The starting design was a 67-residue minibinder against a bacterial NadR/Ttd14 AAA domain-containing protein. All structures and binding effects described here were predicted from computer models of the interface, not measured.

Target sequence: MLDKINKRVVLAGGPSTGKTSIINKLKSKNFCCFDEAAREILDKFKLKGLEFKNDPYEISNEIFIKRDIDYNKANLLKCKKNVVFYDRGIHEITAYLNSINMSSDYWNNLPKKYIYDLIFIFNPWEEIYTKDENRIENFSDAKKISPFIHRVYEESGINLIEVPNIGINERINFILKNT

Starting design: MKKITLKELAEIAKKNDPKLAEYAAWFLESLYNDGLEDEIVDYEKGMEFLKKQAKKYEELKKKFAKQ

In silico complex, binder last:
Amino acid sequence: MLDKINKRVVLAGGPSTGKTSIINKLKSKNFCCFDEAAREILDKFKLKGLEFKNDPYEISNEIFIKRDIDYNKANLLKCKKNVVFYDRGIHEITAYLNSINMSSDYWNNLPKKYIYDLIFIFNPWEEIYTKDENRIENFSDAKKISPFIHRVYEESGINLIEVPNIGINERINFILKNT
Amino acid sequence: MKKITLKELAEIAKKNDPKLAEYAAWFLESLYNDGLEDEIVDYEKGMEFLKKQAKKYEELKKKFAKQ
Repeated sequence: MLDKINKRVVLAGGPSTGKTSIINKLKSKNFCCFDEAAREILDKFKLKGLEFKNDPYEISNEIFIKRDIDYNKANLLKCKKNVVFYDRGIHEITAYLNSINMSSDYWNNLPKKYIYDLIFIFNPWEEIYTKDENRIENFSDAKKISPFIHRVYEESGINLIEVPNIGINERINFILKNT
Repeated sequence: MKKITLKELAEIAKKNDPKLAEYAAWFLESLYNDGLEDEIVDYEKGMEFLKKQAKKYEELKKKFAKQ
């Protein structure tokens, strides 16, 4: 019996949304959490002299492989409360490609094979990004990607819940009550 | 039923089955990244999972090469 026994819950959102702190807190509470795929893959490509904007399909393929592993390995695990939290989902690969005008029929259709149970969307937190040029650029990038992330999950038909911009413990409680 | 840690399962597949080696390496890296390497599974069900996913992985690689 390796049929689905865990609810697949995605924590969706771009950079500068506070998701990492939420993931770390959930891990400290012994929940199954699958980390973002992209950092290690981007570091690997950077060592080869490649960056995402220069090789989006090659990098997207490797991020997809990691997220496909994470999607399917949930069927091997006995997780607390029968739930697994994903730091981003497969659909966000398509969102990012769309955001840089690199859409394709392949990437538009591939996520349809992946059915998460619940999506929590983290929005950029505007009130904390007013002070320096690097923060403004990072917030601008987060604002650019956010509507594409919303669109891919809305089009999926999966239940979608926005996380309020409140403190870390309150966000944890909100997520756990709604999971 | 033989129980095994996920890391032992992946290491056996990586080392002893050439058809599984590349996928098992990805899987092992994923386990360490998520702190799940010590989780316990049934050996036969776990190996069946890896064989199925490795076959799927090889099919995906062919599709990526055609892009």

The binder sat mainly on its second and third helices. In helix 2, Y23, W26 and F27 covered target I69, while S30 and D34 made polar contacts with target K73. In helix 3, F49 lay against target N72, K73 and L76, and L60 and F64 reached the target's own F64. Each design below was made from the baseline, the best design up to that point.

## Design 1: N33Y and Q67V

Summary for N33Y with Q67V: a large predicted setback. Binder N33 had hydrogen-bonded to target E40, and Q67 had hydrogen-bonded to target N61 while resting on Y106. Valine's side chain cannot form such a bond, and tyrosine is much bulkier than asparagine. The variant could not be placed reliably, and neither mutation could be singled out.

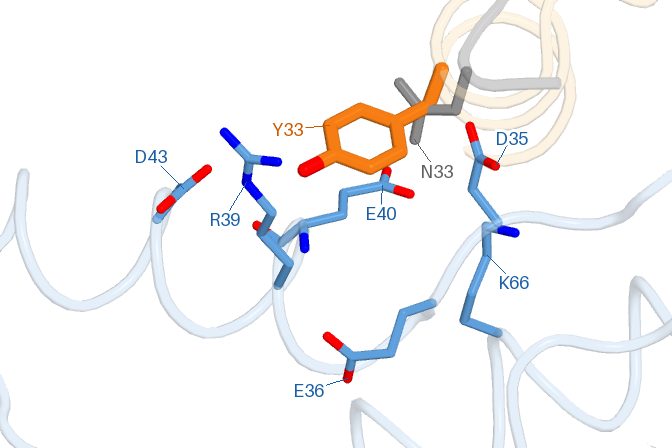
N33Y near target D35, E40 and K66, with the old side chain gray, the new one orange and target residues blue. Dashes in these pictures mark polar contacts in a single prediction; the text goes by what most predictions agree on, which may be fewer bonds.

## Design 2: F64G

The binder bearing F64G was predicted to engage the target less tightly than the baseline did. Binder F64, in helix 3, had packed against target N61, F64, I65 and Y106. No dependable binding mode emerged with glycine, which probably left this largely hydrophobic patch uncovered and may also have loosened the helix.

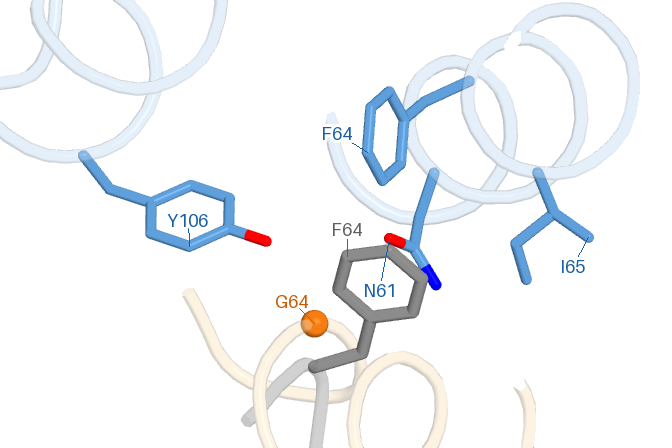
F64G beside target N61, F64, I65 and Y106.

## Design 3: N33H and K45M

N33H with K45M was computed against the baseline, and the outcome was positive for binding. In helix 2, H33 gave up asparagine's hydrogen bond to target E40 and packed on target D35 instead. In helix 3, M45 kept lysine's contact with target L2, offering that leucine an uncharged partner. Binder L36 also gained contact with target K73. Either mutation may have helped, and both entered the baseline.

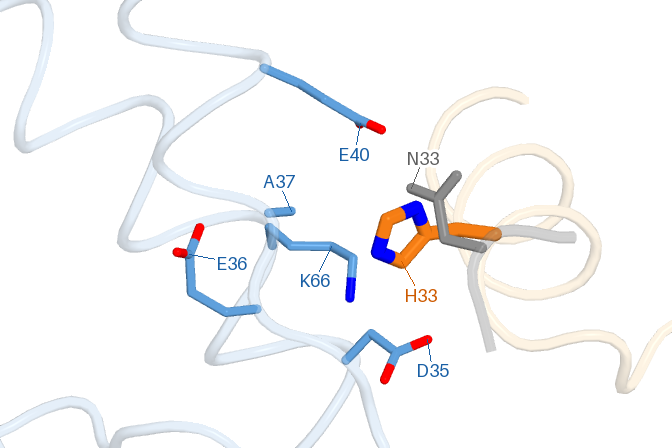
N33H near target D35, E36, E40 and K66.

## Design 4: F64T

In the models, F64T appeared strongly unfavorable to binding. Threonine still touched target N61 and formed a hydrogen bond to Y106, but lost the packing on target F64 and I65. Binder Q67 also lost its bond to target N61. As with glycine, the likely problem was the missing ring, for which a new polar contact did not compensate.

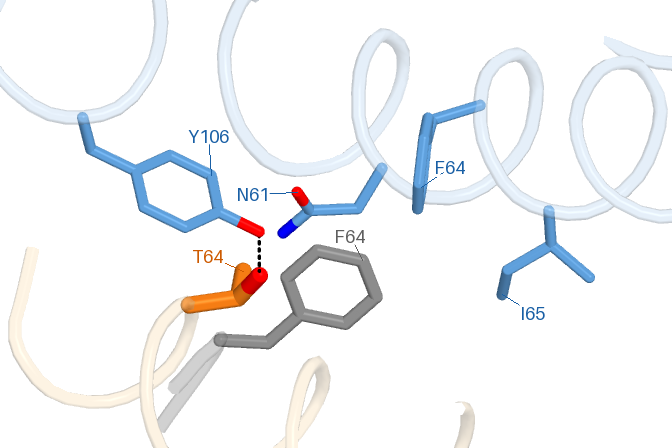
F64T facing target N61, F64, I65 and Y106.

## Design 5: F49Y and K56Y

F49Y and K56Y were evaluated together, and this binder was predicted to bind far more weakly than the baseline. Binder F49 had packed on target L2, N72 and L76, while K56 had formed a salt bridge with target D68 and a hydrogen bond to Y114. The variant's placement was uncertain. Burying a hydroxyl at 49 or removing the charge at 56 could each have been costly.

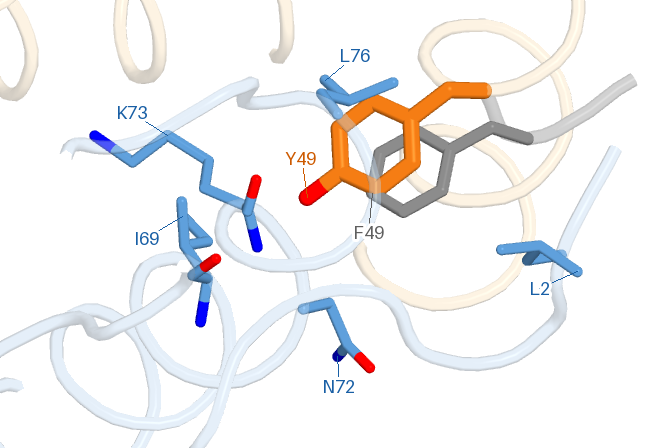
F49Y among target L2, N72, K73 and L76.

## Design 6: E39K

Summary for E39K: a predicted setback. This binder loop position touched target L77 both before and after the charge reversal. Elsewhere, binder F27 left target L76, and S30 and D34 lost a backbone hydrogen bond and a salt bridge, respectively, to target K73. New packing by binder L6, F27 and K56 apparently did not make up for this, suggesting that the polar contacts around target K73 mattered.

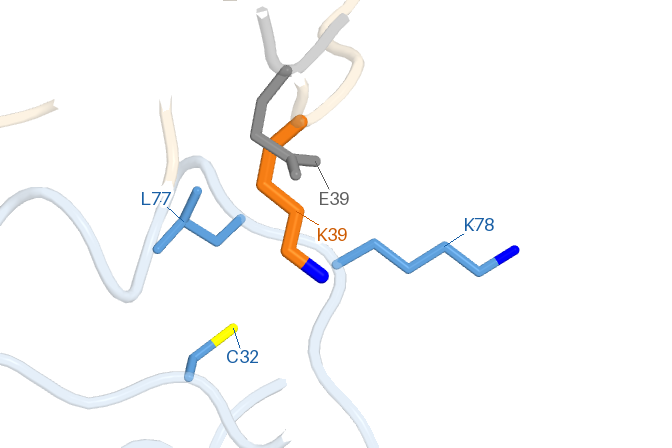
E39K near target C32, L77 and K78.

## Design 7: F27M and D34P

The binder bearing F27M and D34P was expected to engage the target much less tightly than the baseline did. In helix 2, F27 had packed on target L76. D34 had touched target F34, hydrogen-bonded to the backbone of target D35 and formed a salt bridge with K73. Proline cannot make those polar contacts and may have distorted the helix. With no trustworthy model of the complex, methionine's part remained unknown.

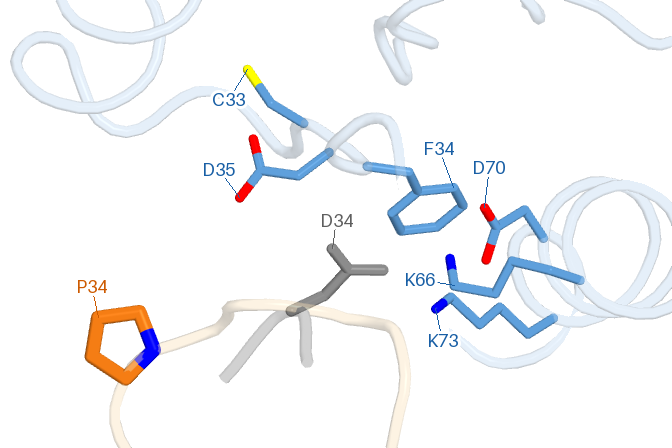
D34P, overlaid on the earlier design's pose, near target F34, D35 and K73.

## Design 8: L60A

L60A was computed against the baseline, with a strongly negative outcome for binding. Binder L60, in helix 3, had packed on target F64, and the alanine variant found no convincing position on the target. A methyl group was probably too short to cover that aromatic ring.

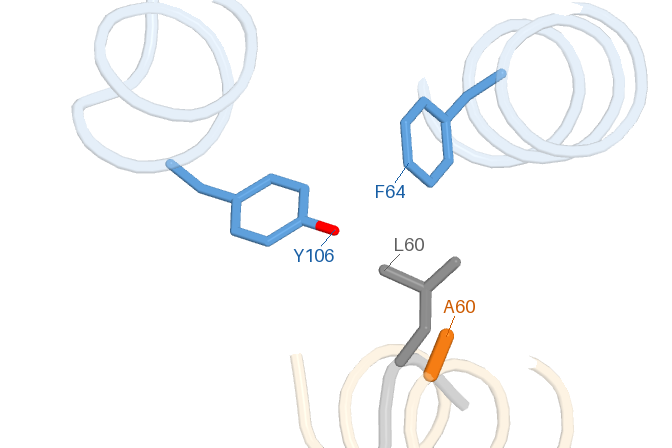
L60A beside target F64 and Y106.

## Design 9: F49L and F64Y

F49L with F64Y seemed, by prediction, highly unfavorable to binding. Both mutations altered helix 3 phenylalanines: leucine offered less surface to target L2, N72 and L76, and tyrosine brought a hydroxyl toward the patch around target F64 and I65. The complex could not be modelled with confidence, and the two effects could not be separated.

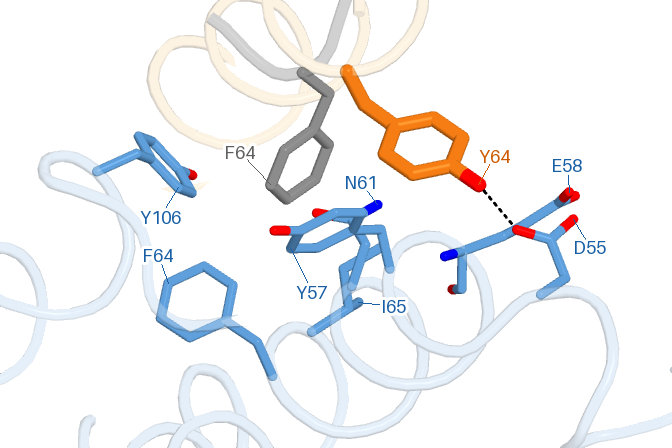
F64Y near target N61, F64, I65 and Y106.

## Design 10: D34A

D34A was evaluated, and its predicted binding was far weaker than the baseline's. Alanine kept the contact with target F34 but lost the salt bridge to K73 and the hydrogen bond to the D35 backbone. Binder S30 and L36 also lost contacts with target K73, although F27 and L31 gained some, and Q67 lost a bond to target W107. Aspartate's polar bonds seemed to outweigh any repulsion from nearby target D35 and D70, consistent with the proline variant.

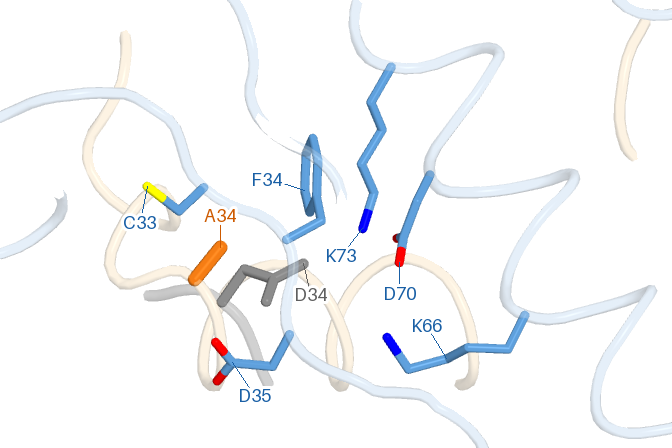
D34A near target F34, D35, D70 and K73.

## Design 11: L36Q

Summary for L36Q: a large predicted improvement. In the loop after helix 2, leucine had packed on target F34, K73 and L77. Glutamine kept the F34 contact, gave up L77 and hydrogen-bonded to K73. Binder F27 gained packing on target I69 and K73, while W26 left I69. An amide probably suited the lysine's charged tip better than leucine had. L36Q joined the baseline.

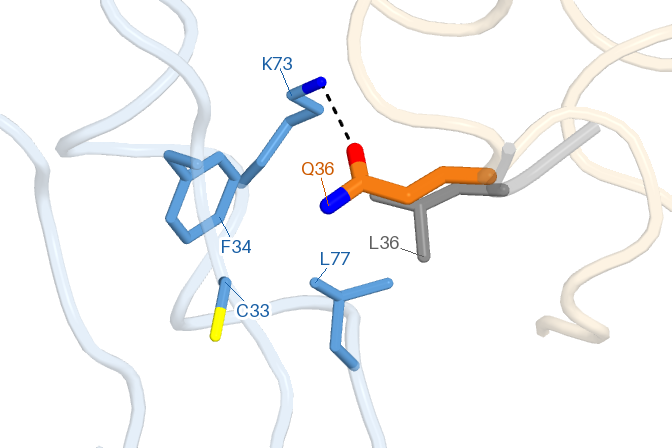
L36Q beside target F34, K73 and L77.

## Design 12: F27Y and E39D

The binder bearing F27Y and E39D was modelled as engaging the target far less tightly than the baseline did. Binder F27 had lain across target I69, K73 and L76, and E39 had touched target L77. The variant's orientation was unresolved. A hydroxyl may have fitted poorly on that nonpolar surface, or the shorter aspartate may have lost its reach.

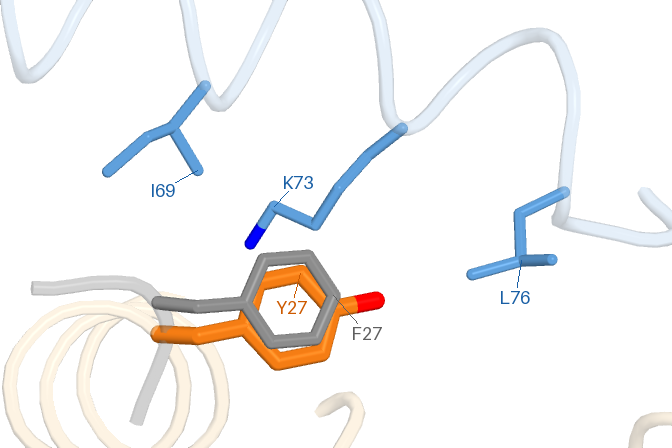
F27Y facing target I69, K73 and L76.

## Design 13: L60I

L60I was computed against the baseline, and the outcome was essentially flat for binding. Isoleucine packed on target F64 as leucine had. Together with L60A, this suggested that hydrophobic bulk mattered more here than exact branching. The baseline kept leucine.

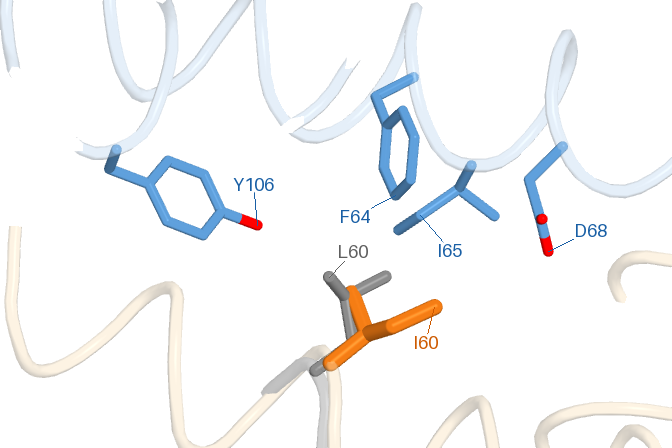
L60I near target F64, I65 and D68.

## Design 14: W26R

W26R appeared favorable to predicted binding. In helix 2, tryptophan had packed on target E62 and I65. Arginine kept the I65 contact and formed a salt bridge with E62, and binder S30 gained a hydrogen bond to target K66. Arginine's long chain and charged tip likely matched this mixed nonpolar and acidic surface. The mutation was carried forward.

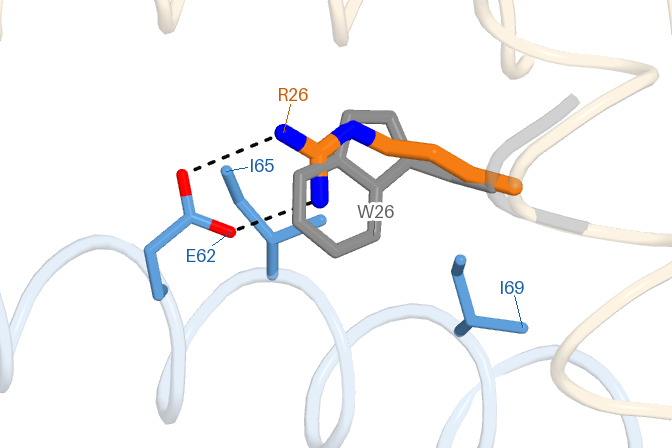
W26R near target E62, I65 and I69.

## Design 15: I40T

I40T was evaluated, and this binder was predicted to bind about as strongly as the baseline. Both side chains, on the binder's second strand, only grazed target L76, so there was probably little to gain or lose. Isoleucine stayed.

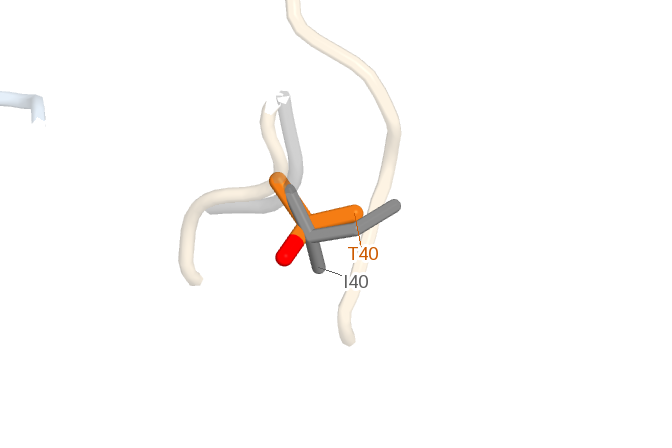
I40T, with no target residue close enough to be drawn.

## The final design and the target's preferences

Design 14 was the best overall, carrying W26R, N33H, L36Q and K45M. Its interface was modelled with confidence, and its predicted binding was far better than the starting design's.

Final design: MKKITLKELAEIAKKNDPKLAEYAARFLESLYHDGQEDEIVDYEMGMEFLKKQAKKYEELKKKFAKQ

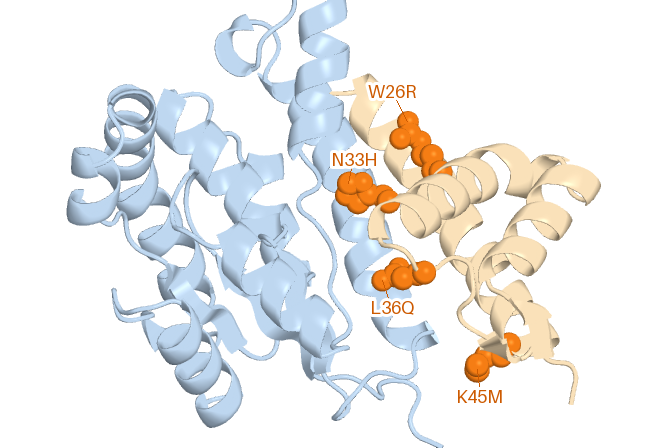
The final complex, with the target pale blue, the binder pale orange and side chains that differ from the start as orange spheres.

The predictions favored large hydrophobic side chains over target F64, I65 and Y106: phenylalanine at binder 64, and leucine or isoleucine at 60. Binder F27 and F49 covered the surface around target I69, N72 and L76. Every variant altering them fared much worse, though always alongside another mutation.

Around target K73, the models favored polar partners, with aspartate at binder 34 and glutamine at 36 joining S30. Arginine at 26 complemented target E62. H33 and M45 helped as a pair, although M45 made no notable contact in the final model. The predictions argued against shrinking binder 60 or 64, removing the carboxylate at 34, or placing lysine at 39.